# Side-chain swaps in a minibinder against RimM

The target was the PRC barrel domain of ribosome maturation factor RimM from Desulforamulus reducens.

Target sequence: EGNYYIFQIVGLKVVDENEQELGTVAQVLQTGANDVYVVKRSEGKDILIPAIKSVVKEINITEGKMKVELLEGL

Starting binder sequence: SMSLEEKVRRIREYIENGDYEGAKSLIKEVLSNEDVKEISAGLMKFFNQYMPPDNKDKEEIRRVLYVLLYYLEAELEKRKAQQ

The predicted pose of the binder on its target:
């Protein structure tokens, strides 16, 4: 249920808790434990999202959306 | 010797104080000598691929350090929930 293929994750629109767009998942880095989602923005540095429950709050493949909470330093 | 929890707390302190070399060193120590074998290979792979090789890009170093910290904190929380 919480397992996704990489092709399902790449391309998702990433939003914060207020539904503000942060960027789009461009790459999934497989670490052997939890993945890291590389989020590309129109300007600025990539956002590195660790795929952990404290950060990734929702993945909705049908809506093409990933909701995250950007903890300090991310 | 210090527990995993105390080492992770110290890593956070290093990052917050801007001591990024201290944070890197302690992270490597944790990943080499602690009971985190299931995640250590993957986190070291991430470290080696994304940690800037010198100290010039401090902002990027800080971002990579926070990713590593949050993984370690998540592991601590998982263990706590299993008790």
């Amino acid at each position: 249920e919480g397992n996704y293929y990489i092709f399902q994750i790449v391309g998702l629109k990433v939003v914060d808790e207020n539904e503000q767009e942060l960027g789009t998942v461009a790459q999934v880095l497989q670490t052997g434990a939890n993945d890291v989602y590389v989020v590309k923005r129109s300007e600025g540095k990539d956002i590195l999202i660790p795929a952990i429950k404290s950060v990734v709050k929702e993945i909705n493949i049908t809506e093409g959306k990933m909701k995250v909470e950007l903890l300090e330093g991310l | 010797s210090m527990s995993l929890e105390e080492k992770v707390r110290r890593i956070r302190e290093y990052i917050e104080n801007g001591d990024y070399e201290g944070a890197k060193s302690l992270i490597k120590e944790v990943l080499s000598n602690e009971d985190v074998k299931e995640i250590s290979a993957g986190l070291m792979k991430f470290f080696n691929q994304y940690m800037p090789p010198d100290n010039k890009d401090k902002e990027e170093i800080r971002r990579v350090l926070y990713v590593l910290l949050y993984y370690l904190e998540a592991e601590l929380e998982k263990r706590k929930a299993q008790q």

All structures and changes in binding were computed from modelled interfaces rather than measured.

## The contact faces of helices 3 and 4

The first design applied p.Phe46Gly and p.Tyr70Phe to the starting binder, the initial reference, and was expected to be a weaker binder. Binder Phe46 had rested against target Leu29, Val36 and Leu48, whereas glycine only grazed Leu29. Binder Phe70 retained nonpolar contacts but lacked tyrosine's hydrogen bond to the target's Glu72 backbone. Either loss could have mattered, and neither swap was kept.

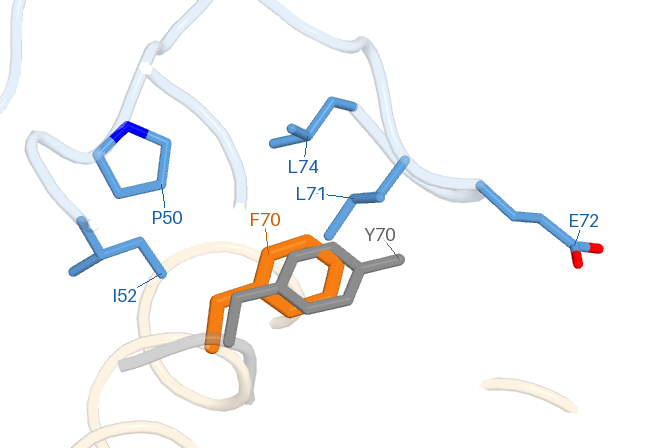
The swap p.Tyr70Phe, with the old side chain gray, the new one orange, and target Pro50, Ile52, Leu71, Glu72 and Leu74 blue. Only one of the repeated predictions is pictured each time, with dashes for its possible hydrogen bonds; some don't hold up in repeat predictions, and the text doesn't count them.

Combining p.Arg63Gln, p.Tyr66Thr and p.Tyr71Val was predicted to strengthen binding greatly. Binder Arg63 had hydrogen-bonded to the target's Asp46 backbone but sat near target Arg41, so neutral glutamine may have relieved charge repulsion. Binder Thr66 met target Gly73 and Leu74, while Val71 gave up tyrosine's close packing and its hydrogen bonds to the target backbone at Asn34 and Asp35. No single swap could be credited, and all three entered the new reference.

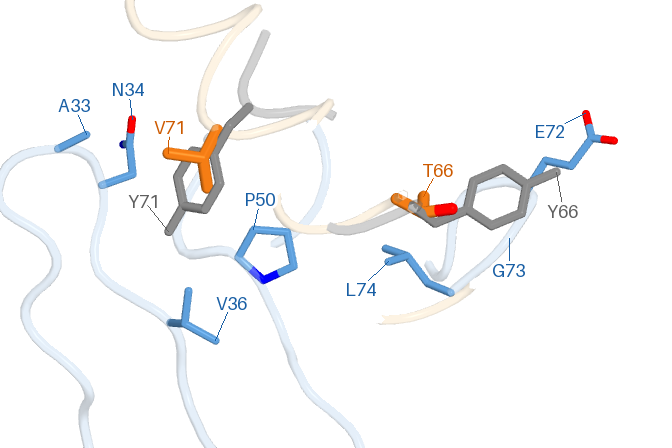
The swaps p.Tyr71Val and p.Tyr66Thr beside target Asn34, Val36, Pro50, Gly73 and Leu74.

With p.Gln63Tyr and p.Lys78Asn, the next design was expected to be a weaker binder. Binder Tyr63 gained a hydrogen bond to the target's Leu48 backbone, but binder Val67 lost its packing against target Leu48 and Pro50. Binder position 78 remained peripheral. The ring may have gained its contacts at a neighbour's expense, and the reference stood.

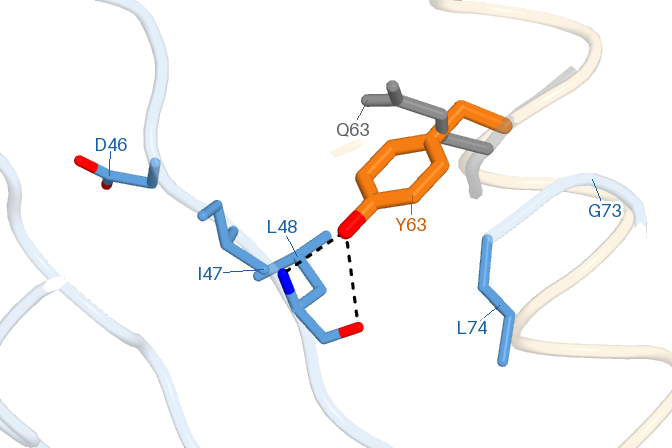
The swap p.Gln63Tyr among target Asp46, Ile47, Leu48, Gly73 and Leu74.

On its own, p.Arg62Ser was predicted to weaken binding and was dropped. Binder Arg62 had only brushed target Gly73, and serine made no lasting contact. Elsewhere, the salt bridge to target Lys45 passed from binder Glu60 to Asp57, and binder Tyr70 lost its packing with target Pro50, so the effect may have been indirect.

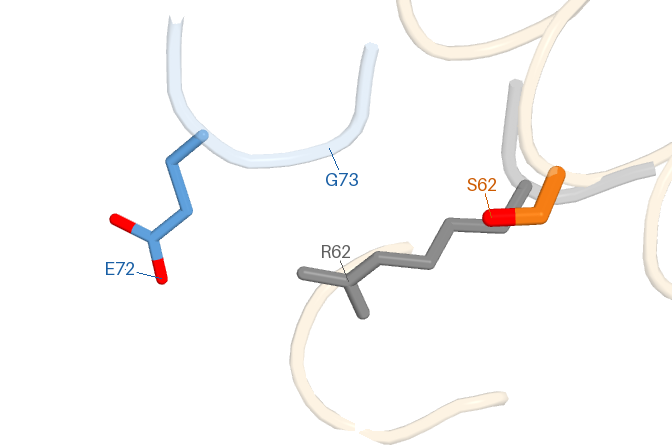
The swap p.Arg62Ser near target Glu72 and Gly73.

A design carrying p.Thr66Tyr, p.Tyr70Lys and p.Glu75Asp was expected to be a much weaker binder and was set aside. Binder Tyr70 had lain against target Pro50, Ile52, Leu71 and Leu74 while hydrogen-bonding to the Glu72 backbone. Lysine kept only the contact with target Leu71. Binder position 66 retained its partners, and position 75 lost just a faint contact. Replacing a ring with a charged chain on this nonpolar patch was the likeliest cost.

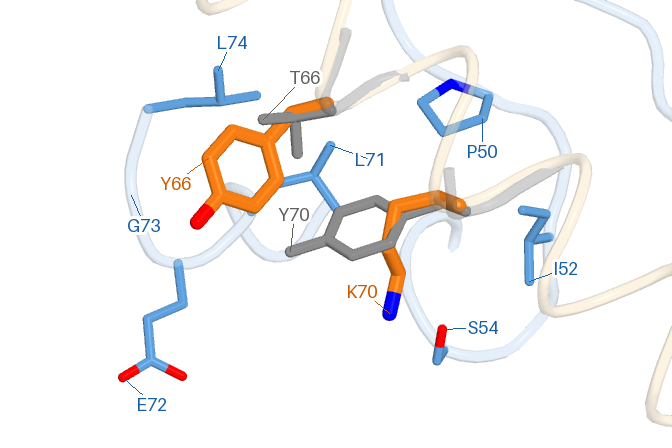
The swaps p.Tyr70Lys and p.Thr66Tyr with target Pro50, Ile52, Ser54 and Leu71 through Leu74.

Together, p.Gln63Arg, p.Tyr70Lys and p.Val71Tyr were predicted to weaken binding sharply. The binder could not be placed reliably on the target, so no contacts could explain the result. This design shared Lys70 with the previous one but also restored two starting residues, leaving the cause unresolved. The reference stayed as it was.

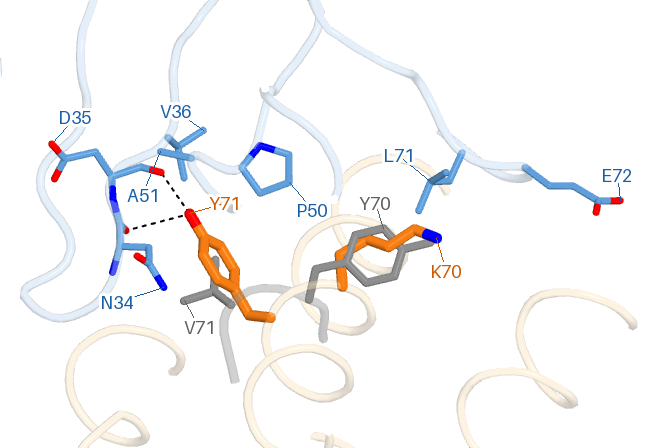
The swaps p.Tyr70Lys and p.Val71Tyr, drawn with target Asn34, Asp35, Val36, Pro50, Leu71 and Glu72.

## The margins of the interface

The pair p.Met44Ile and p.Glu73Val gave a design expected to be a weaker binder, and neither was retained. These binder positions made no steady contact with the target before or after. Both new residues were beta-branched, a shape that generally suits helices less well, but the contacts themselves did not explain the outcome.

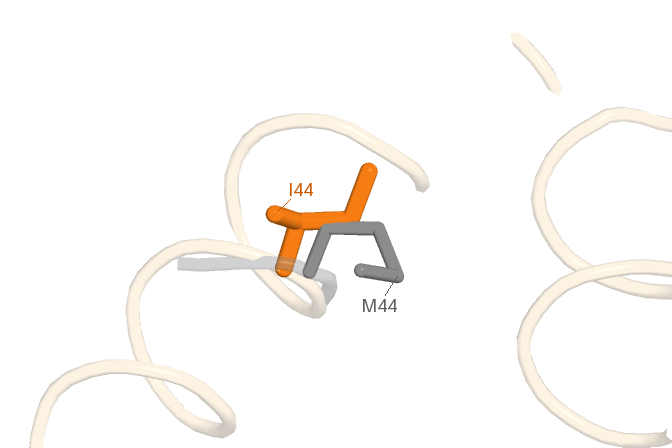
The swap p.Met44Ile, with no target residue close enough to draw.

Introducing p.Glu60Gln and p.Gln63Ser left predicted binding about the same, so the reference was kept. Binder Glu60 lost its salt bridge to target Lys45, but binder Asp57 formed one, possibly compensating. At binder position 63, serine skimmed target Gly73 and Leu74 much as glutamine had.

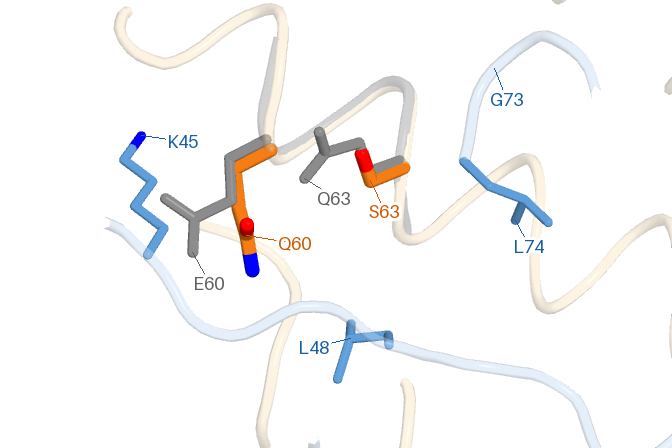
The swaps p.Glu60Gln and p.Gln63Ser near target Lys45, Leu48, Gly73 and Leu74.

## Helix 3 and the target surface around Leu29 and Thr31

The single swap p.Tyr50Met was predicted to make little difference to binding and was not carried forward. Methionine covered target Leu29 and Leu48 as tyrosine had, suggesting that a long nonpolar chain could stand in for the ring on these strand residues.

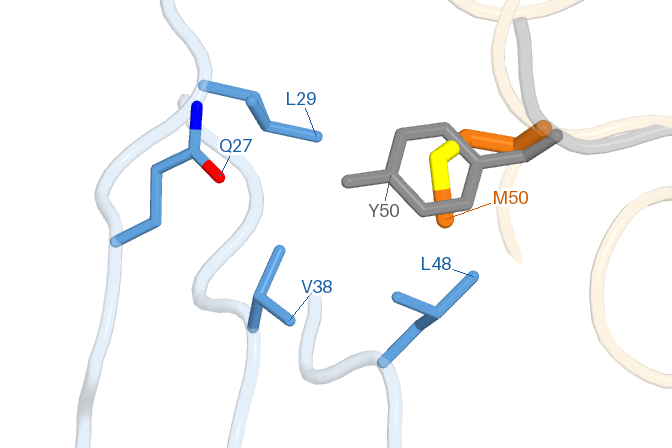
The swap p.Tyr50Met beside target Gln27, Leu29, Val38 and Leu48.

With p.Gly42His, the design was expected to be a far weaker binder, and glycine stayed. Binder Gly42 had made light contact with target Thr31, and histidine pressed more fully against it. The added contact did not explain the decline, although a bulky ring might have hindered the helix's close approach to this target loop.

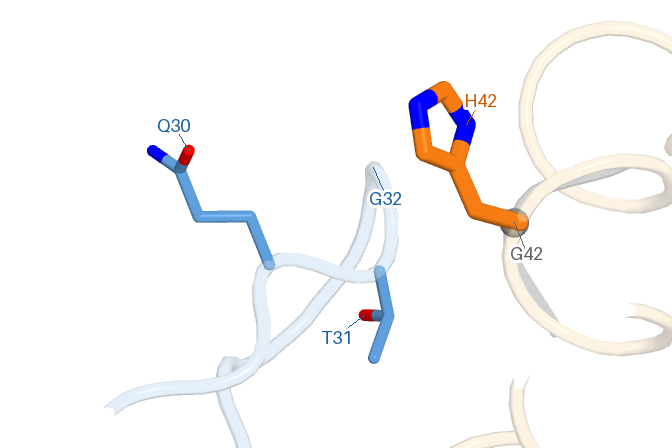
The swap p.Gly42His next to target Gln30, Thr31 and Gly32.

The combination of p.Phe46Tyr, p.Tyr50Val and p.Arg62Tyr was predicted to weaken binding greatly and was discarded. Binder Tyr46 exchanged target Leu48 for Thr31, the shorter Val50 no longer reached target Leu29, and binder Tyr62 settled against target Gly73. Poorer coverage of the two target leucines was a plausible cause, though the swaps were not tested separately.

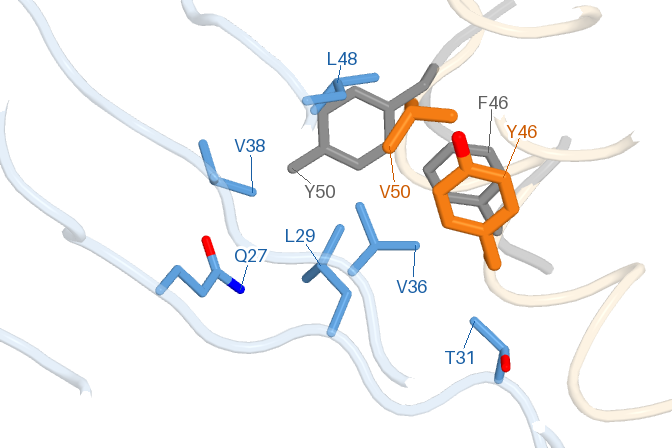
The swaps p.Phe46Tyr and p.Tyr50Val with target Leu29, Thr31, Val36, Val38 and Leu48.

## The target loops around Asn34 and Gly73

A design with p.Lys45Arg and p.Val71Leu was expected to be a slightly stronger binder. Binder Val71 had only grazed the target, whereas leucine nestled against target Asn34 and Val36. Binder Arg45 brushed target Gln30, where lysine had made no steady contact. Leucine's longer reach may have helped, although its effect was not isolated. Both swaps passed into the new reference.

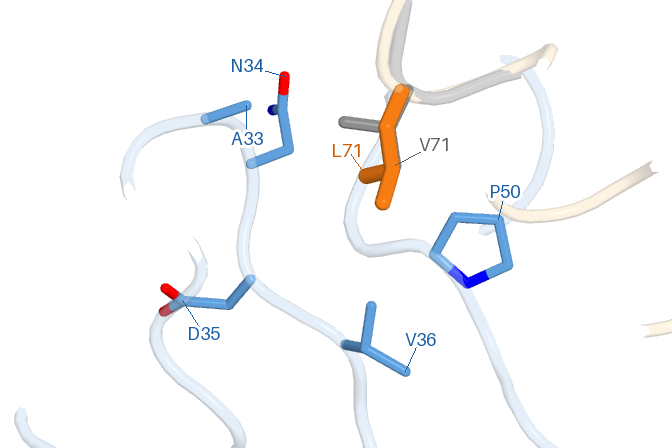
The swap p.Val71Leu among target Ala33, Asn34, Asp35, Val36 and Pro50.

Next, p.Thr66Tyr was predicted to strengthen binding, and this design became the reference. In the preceding reference, binder Thr66 had rested only on target Gly73, while tyrosine spanned Glu72 as well. A broad ring probably covered this loop better. The swap restored the starting residue, suggesting that the earlier design containing p.Tyr66Thr had advanced on its other swaps.

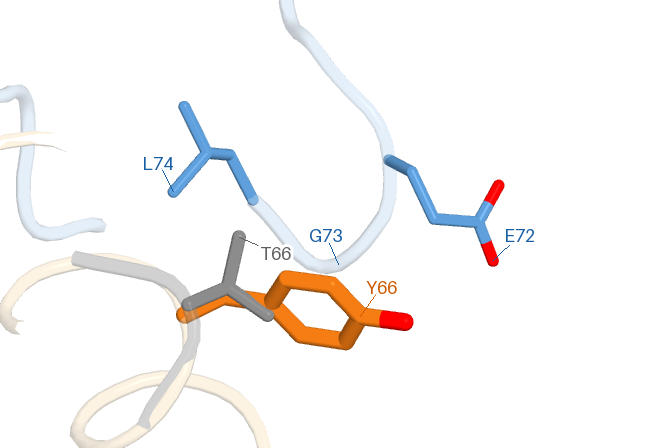
The swap p.Thr66Tyr alongside target Glu72, Gly73 and Leu74.

At the same position, p.Tyr66Met yielded a design expected to be a weaker binder. Methionine kept the contact with target Gly73 but not Glu72, and binder Gln63 and Val67 lost contacts with target Leu48. A flexible chain apparently could not replace the flat ring here, so tyrosine remained.

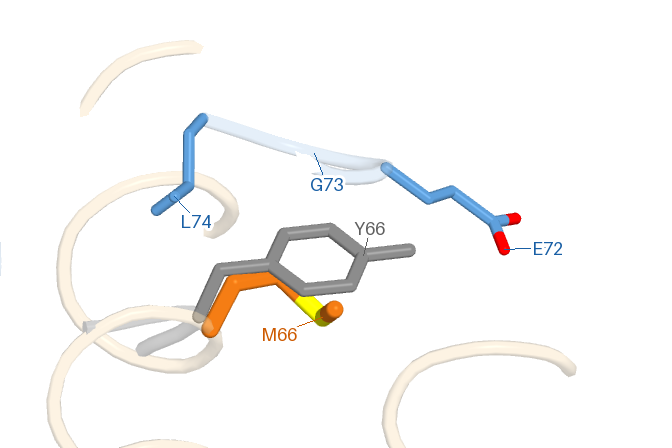
The swap p.Tyr66Met beside target Glu72, Gly73 and Leu74.

The swap p.Tyr66Glu was predicted to weaken binding severely and was not kept. Like methionine, glutamate lay against target Gly73 alone. It also brought a negative charge toward target Glu72, which might account for the larger penalty.

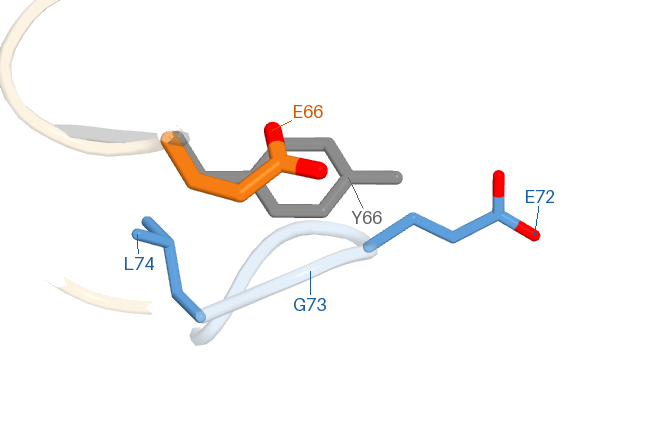
The swap p.Tyr66Glu near target Glu72, Gly73 and Leu74.

## The interface as a whole

The best design overall differed from the start by p.Lys45Arg, p.Arg63Gln and p.Tyr71Leu, and was expected to be a much stronger binder. Its interface was predicted with confidence.

Final binder sequence: SMSLEEKVRRIREYIENGDYEGAKSLIKEVLSNEDVKEISAGLMRFFNQYMPPDNKDKEEIRQVLYVLLYLLEAELEKRKAQQ

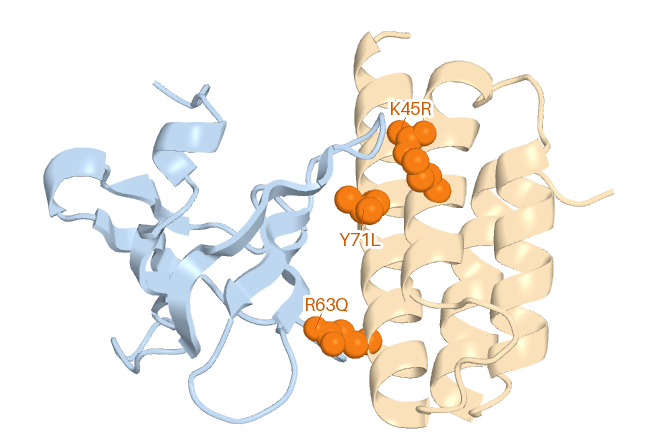
The whole final complex, with the target pale blue, the binder pale orange and the side chains that differ from the start as orange spheres.

The predictions favored nonpolar coverage of target Leu29, Val36, Leu48 and Pro50. On the binder, this came from phenylalanine at 46, tyrosine or methionine at 50, valine at 67 and leucine at 71. Binder Ile39 and Leu43 lined the target loop from Thr31 to Ala33, with glycine preferred over histidine at binder position 42.

Along the target's Leu71 to Leu74 loop, the predictions favored two binder tyrosines: Tyr66 for its broad ring and Tyr70 for packing and a hydrogen bond to the target backbone. They also leaned toward a modest, neutral polar residue at binder position 63 and an acid at 57 or 60 to pair with target Lys45.

The binder changes most clearly disfavored, each tested alone, were histidine at 42, glutamate or methionine at 66, and serine at 62. Glycine or tyrosine at 46, valine at 50, arginine or tyrosine at 63, lysine or phenylalanine at 70, and the beta-branched pair at 44 and 73 also looked worth avoiding, though that evidence came only from combined swaps.